Reshaping a nanobody against a glutaredoxin domain

The target is a glutaredoxin domain-containing protein from Chloroflexota, and the binder is a nanobody, numbered sequentially along its chain.

Target sequence: MAIDNITVYSSNMCGACEMVKAFLALRKVTFIERNVSTDLEGRKDLMKMGYATTPVTIIGDIHISGFDAKQIDKALKDLDTSKNEQP

Starting nanobody: QVQLQESGGGLEQPGGSLRLSCATSGVPLLFLTVGWYRQAPGKQRELVATFSFDESIKYADFVEGRFTISRDNAKNTVYLQMNGLRPEDTAVYYCHATRYSASTGKTRDYWGQGTQVTVSS

Folding the sequences together gives this model.
Amino acid sequence: MAIDNITVYSSNMCGACEMVKAFLALRKVTFIERNVSTDLEGRKDLMKMGYATTPVTIIGDIHISGFDAKQIDKALKDLDTSKNEQP
Amino acid sequence: QVQLQESGGGLEQPGGSLRLSCATSGVPLLFLTVGWYRQAPGKQRELVATFSFDESIKYADFVEGRFTISRDNAKNTVYLQMNGLRPEDTAVYYCHATRYSASTGKTRDYWGQGTQVTVSS
Repeated sequence: MAIDNITVYSSNMCGACEMVKAFLALRKVTFIERNVSTDLEGRKDLMKMGYATTPVTIIGDIHISGFDAKQIDKALKDLDTSKNEQP
Repeated sequence: QVQLQESGGGLEQPGGSLRLSCATSGVPLLFLTVGWYRQAPGKQRELVATFSFDESIKYADFVEGRFTISRDNAKNTVYLQMNGLRPEDTAVYYCHATRYSASTGKTRDYWGQGTQVTVSS
């Protein structure tokens, strides 16, 4: 069951961004993409969080900079266990 | 860390044109506010033009429509097209970038080495 707390901040001509999106797709995880090359509000939001790079993947409260399969998998696992509090 | 490298300066006649380039690296240009400052001998460094990360552009009043700043994010380069050059435009032109850090609430400033523009009188 997909969780709606996953966002990928991406940009144009970003190989690592494509790796993150492909990795999540292989795990059948739905996510919202904010491409900061064309989405100025997304760009401002990312910068307010202290980032000046892409990709940044937000899974629940966990921020992952770059492509890091182990961190992404851990964050996905942690998100699954924490969501069981809702009916 | 942001690095800036200017090029394109030189000697021109009044009414002539030059295009300055500022190659940036370290942080994608998309996230930077980049601009040009100039300093003539014995004078303080003054703003010429800025291209903000939010796409807004500002020019100093003395530019009077003669200069155009532009940005190529794919090449990580900012340009200053200088037309209608005058002897008073003679100065060292510096590329300048700022990067805001929300975690510290502070901006970081970066300066290039400068490129000389000389307009004969």

The nanobody sits against a target helix and its neighboring loops. In CDR1, L30 rests on target R43, while F31 lies against target V36, R43, L46, M47, A52 and T53. In CDR2, F53 touches target M47 and makes a backbone hydrogen bond to R43, D54 meets target L40, and E55 forms a salt bridge with R43. Framework R71 brings a like charge near that same arginine, and A102 in CDR3 leans on target K48.

All structures and binding effects here are computed estimates, untested by experiment. Each variant carries replacements in the nanobody and is compared with the reference, the best design so far.

Problem: What does F31L+Y100N do? F31 lies among the target's helix and loop residues, while Y100 has no consistent contact.

Solution: The pair is predicted to be harmful. No reliable binding pose emerges, and this variant alone cannot apportion the blame.

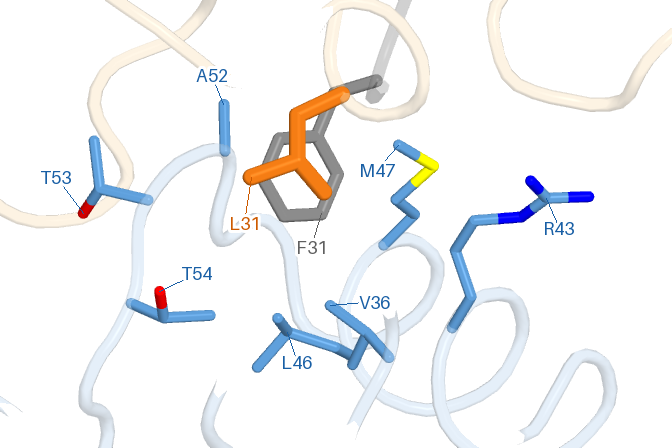
F31L near target V36, R43, L46 and M47, with the old side chain gray, the new one orange and target residues blue. In every panel, a dashed line is a polar contact in that particular model; the discussion ignores those that don't recur across predictions.

Problem: What about F31L alone, at the position touching target L46 and M47?

Solution: The modelled interface deteriorates. The pose is again uncertain, so Y100N is not needed for the damage. Leucine is hydrophobic but probably cannot cover the same surface as a flat ring.

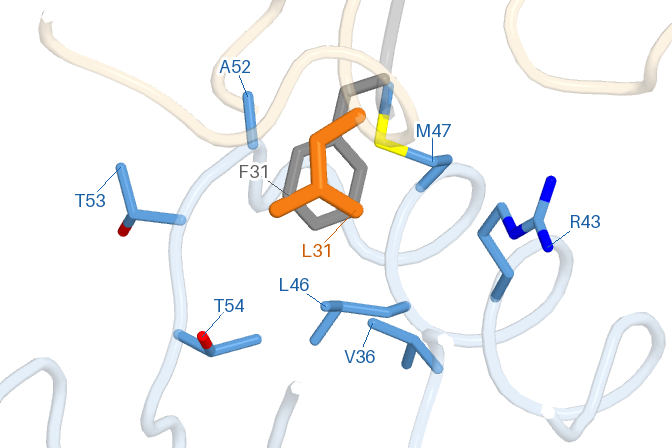
F31L beside target V36, R43, L46 and M47.

Problem: How does F31I+F53L fare? Both phenylalanines touch target R43 and M47.

Solution: It is predicted to be harmful. The model cannot place the nanobody with confidence. Losing aromatic surface is a plausible cause, though the two effects cannot be separated.

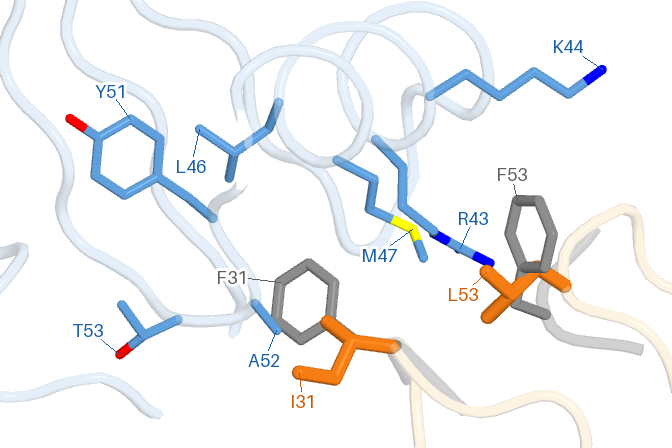
F31I+F53L overlaid on the reference pose, near target R43, L46 and M47.

Problem: What happens with R99L+T104S in CDR3? R99 grazes target A52, and T104 makes no lasting contact.

Solution: The modelled interface improves, and this variant becomes the reference. L99 brushes target M47 and A52, while S104 stays uninvolved. Leucine may suit these nonpolar neighbors better than a charge does, but neither replacement is tested alone.

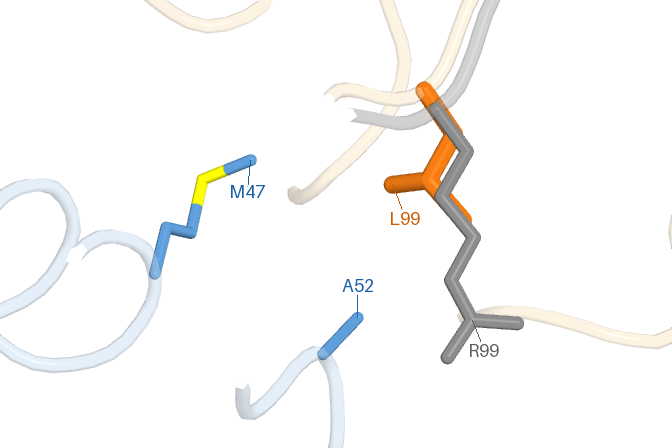
R99L beside target M47 and A52.

Problem: Does P28L in CDR1 matter? The proline only skims target A52.

Solution: It is predicted to be harmful. Leucine lightly touches target S11 and T54 instead. Proline's rigidity may help shape the loop that carries F31.

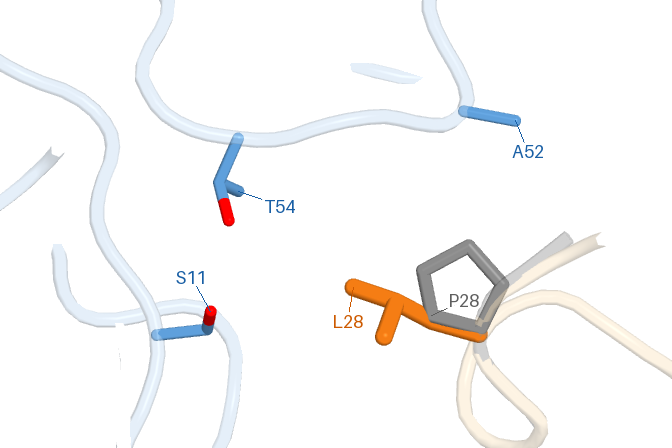
P28L near target S11, A52 and T54.

Problem: What follows from E55K, at the glutamate paired with target R43?

Solution: The modelled interface deteriorates sharply. No dependable pose remains. Lysine cannot make the salt bridge and likely adds repulsion where the nanobody's R71 already approaches the target arginine.

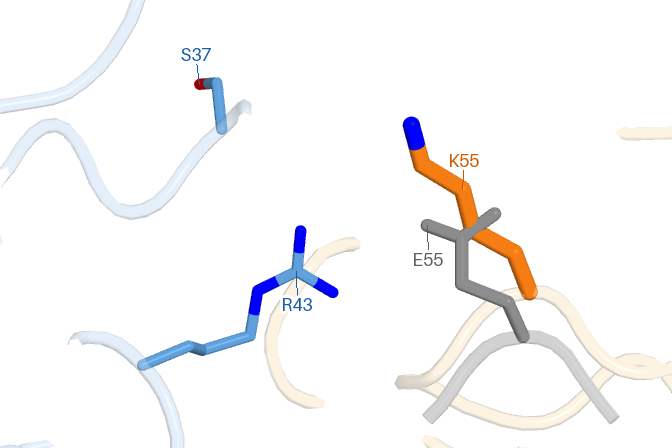
E55K near target S37 and R43.

Problem: How does F31L behave with R99L+T104S in place? F31 still touches the patch around target L46 and M47.

Solution: It is predicted to be very harmful. The placement becomes uncertain, suggesting that the revised CDR3 cannot make up for the missing ring.

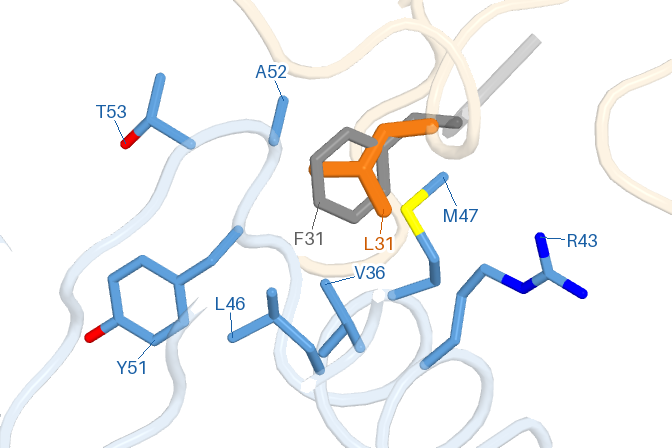
F31L near target R43, L46, M47 and A52.

Problem: What comes of A102G, which removes the methyl group resting on target K48?

Solution: The replacement is predicted to be helpful and joins the reference. G102 makes a backbone-to-backbone hydrogen bond with target M47. Glycine's small size and flexibility probably let the loop approach the end of the helix.

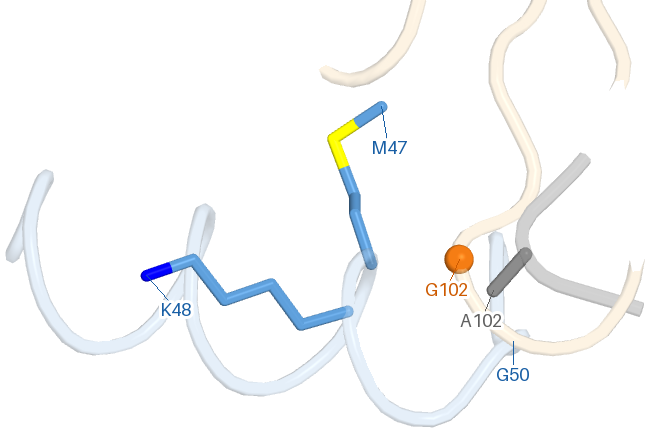
A102G beside target M47, K48 and G50.

Problem: What is the effect of F31M, where the ring meets target V36, L46 and M47?

Solution: The modelled interface deteriorates greatly, leaving no convincing pose. Methionine is nonpolar and adaptable, but presumably lacks the broad, rigid face this patch favors.

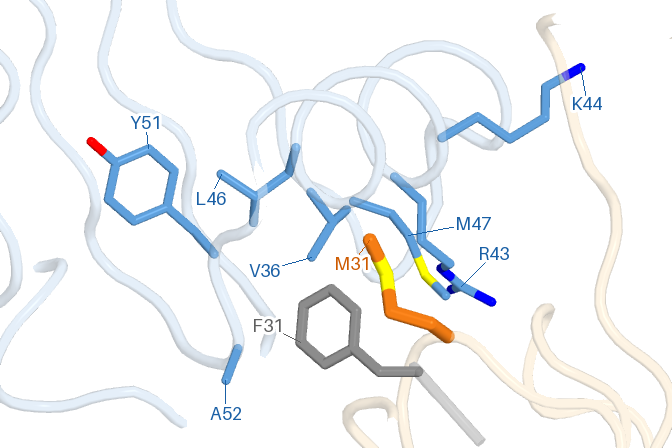
F31M near target V36, R43, L46 and M47.

Problem: How about F31L+L99W? Both old residues now rest on target A52, with F31 also reaching the helix.

Solution: Together they are predicted to be very harmful. The nanobody finds no trustworthy placement. F31L is damaging by itself, so this says little about tryptophan at 99, except that it offers no rescue.

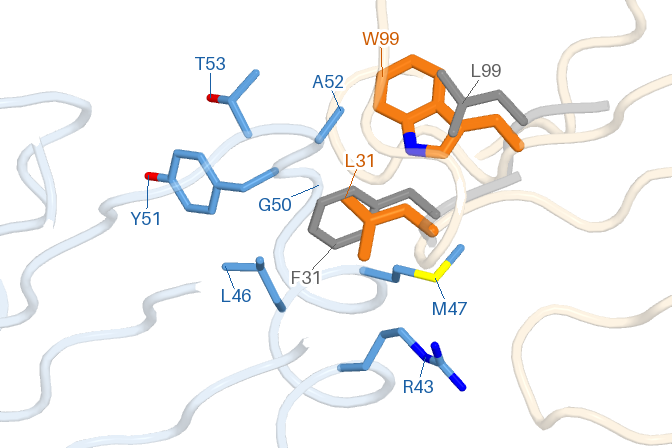
F31L+L99W near target L46, M47 and A52.

Problem: What does D54M+G102Y do? In the reference, D54 grazes target L40 and K44, and G102 hydrogen-bonds to the backbone of target M47.

Solution: The modelled interface deteriorates severely. The pose is unresolved. Tyrosine may crowd the close backbone approach, and losing an acid near target lysines could also hurt, but neither effect is isolated.

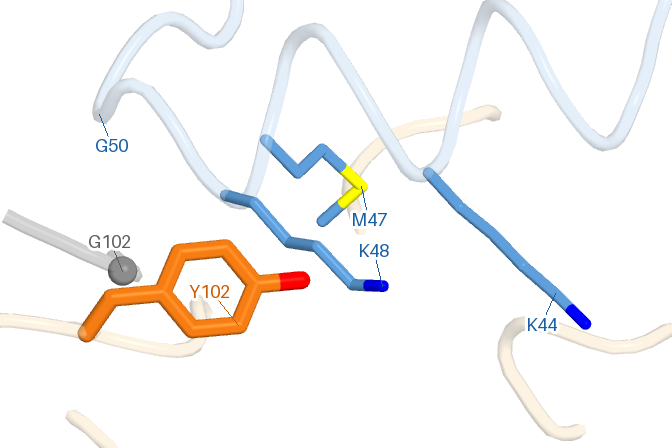
G102Y overlaid on the reference pose, near target K44, M47 and K48.

Problem: How does F31Q compare, placing an amide where the ring touches target R43, L46 and M47?

Solution: Glutamine is predicted to be very harmful. No credible pose results. Besides losing the ring, it would put a polar group against a largely nonpolar surface.

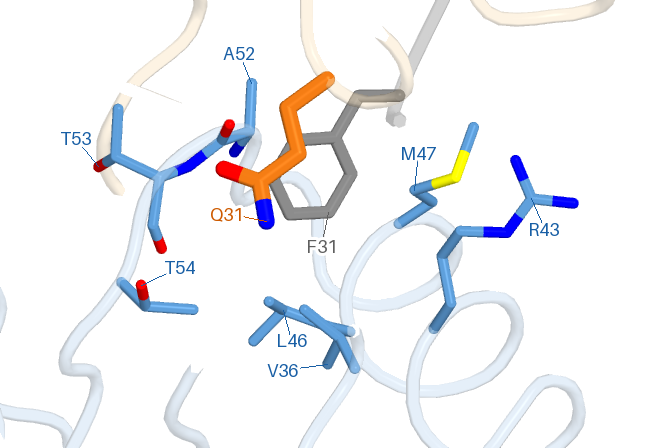
F31Q near target V36, R43, L46 and M47.

Problem: What about F53Y? F53 lies on target M47 and hydrogen-bonds to R43 through the backbone.

Solution: It is predicted to be harmless, with no clear gain, so the reference stands. Tyrosine keeps both interactions, and its hydroxyl apparently has room but adds little.

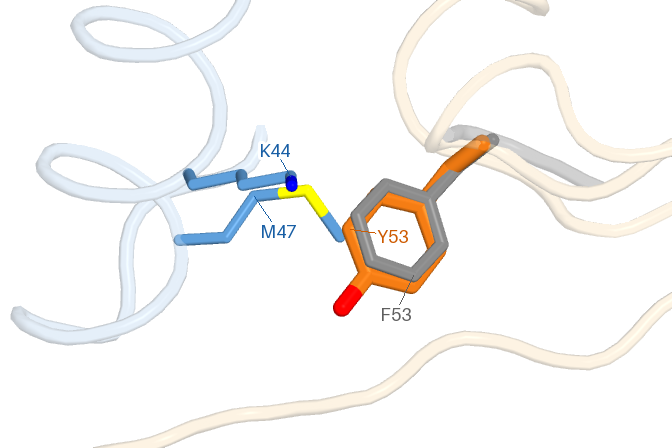
F53Y beside target K44 and M47.

Problem: Does R108K in CDR3 make a difference? R108 has no steady partner on the target.

Solution: The modelled interface is about as good as before, and the replacement is not kept. K108 also lacks a partner, as might be expected of a conservative swap away from the site. Elsewhere, nanobody A74 picks up target M13 without evident benefit.

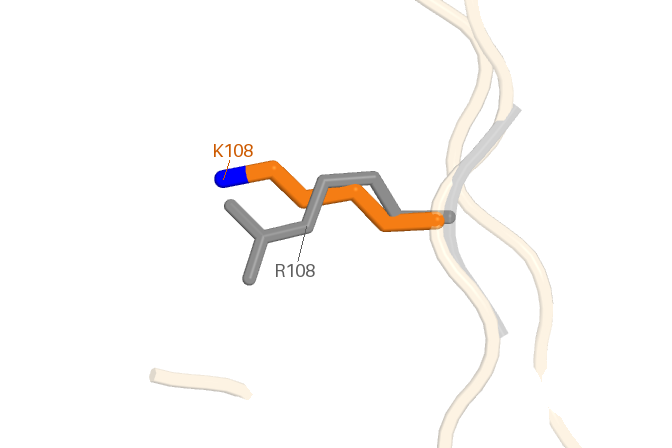
R108K, with no target residue close enough to draw.

Problem: What happens with S101D, where serine brushes target M47 and G50?

Solution: The modelled interface improves, giving a new reference. Aspartate makes the same light contacts, so these do not explain the gain. Its negative charge may complement a helix bearing target R43, K44 and K48, although no new salt bridge appears.

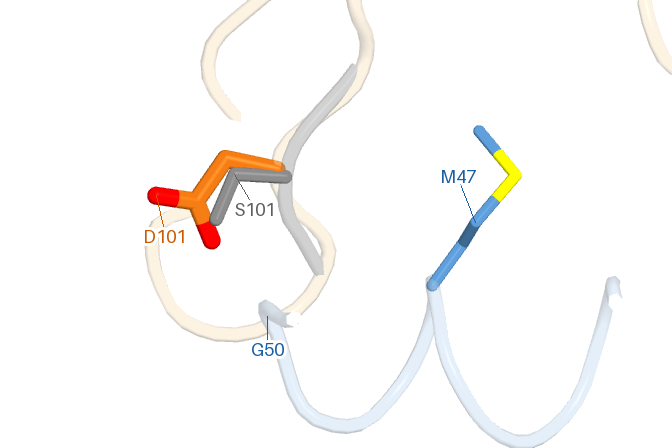
S101D beside target M47 and G50.

Problem: How does F53E fare, at the ring that touches target M47 beside the backbone bond to R43?

Solution: This replacement is predicted to be harmful. Glutamate retains both interactions, but neighboring D54 loses its packing against target L40. Since tyrosine is tolerated, an aromatic ring probably suits the methionine better than an acid does.

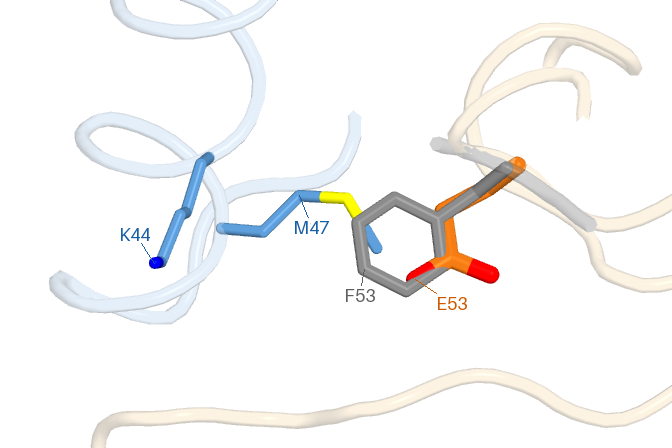
F53E beside target K44 and M47.

Problem: What results from F31V, where the ring spans target V36, L46, M47 and A52?

Solution: The modelled interface deteriorates drastically, and the pose becomes unreliable. Valine is likely too short to bridge helix and loops.

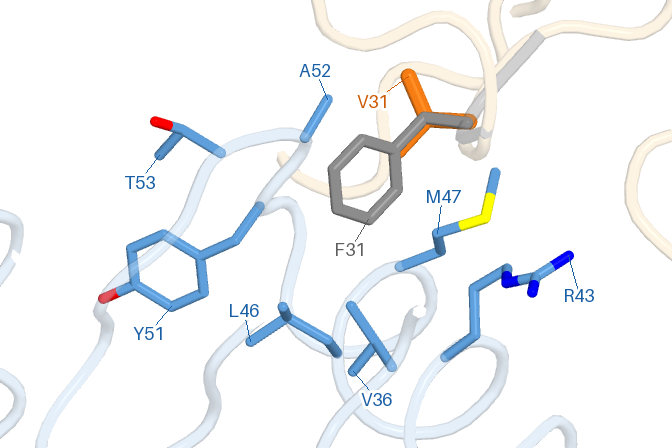
F31V overlaid on the reference pose, near target V36, R43, L46 and M47.

Problem: What does L30W do, enlarging the side chain that rests on target R43?

Solution: It is predicted to be harmful. Tryptophan keeps R43 and reaches target S37, while nanobody A74 gains a contact with target M13. The extra contacts do not explain the decline; the bulk may disturb the seating of adjacent F31.

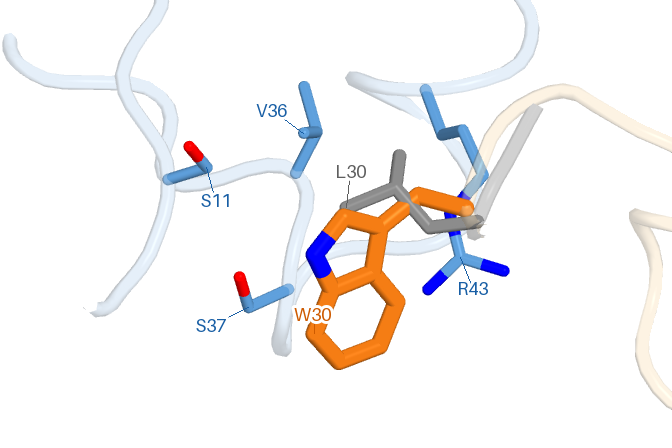
L30W near target S11, V36, S37 and R43.

The best design carries R99L+T104S+S101D+A102G. It is predicted to be far better than the start, although confidence in its interface is only moderate.

Final nanobody: QVQLQESGGGLEQPGGSLRLSCATSGVPLLFLTVGWYRQAPGKQRELVATFSFDESIKYADFVEGRFTISRDNAKNTVYLQMNGLRPEDTAVYYCHATLYDGSSGKTRDYWGQGTQVTVSS

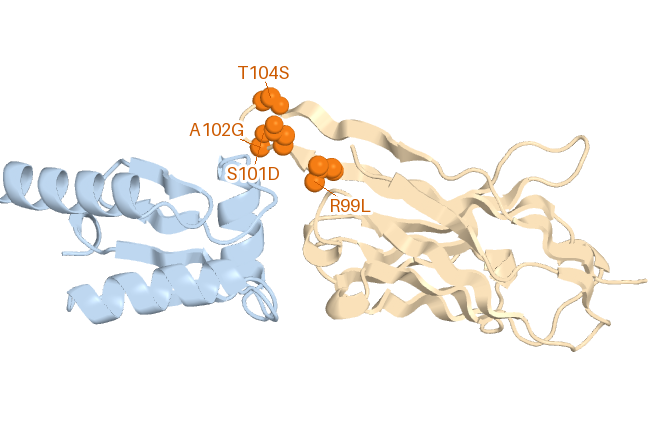
The final complex, with the target pale blue, the nanobody pale orange and side chains that differ from the start as orange spheres.

For this target, the predictions favor a binder centered on its R43 and M47. Nanobody position 31 wants phenylalanine across the patch from target V36 to T53, and every smaller or polar alternative tried does worse. Position 55 wants an acid facing target R43, and position 53 an aromatic ring, phenylalanine or tyrosine, on target M47. In CDR3, the models prefer glycine at 102 for the backbone hydrogen bond, aspartate at 101 and, less certainly, leucine at 99. They favor keeping P28 and L30, and avoiding a positive charge at 55, an acid at 53, tryptophan at 30 and probably bulk at 102.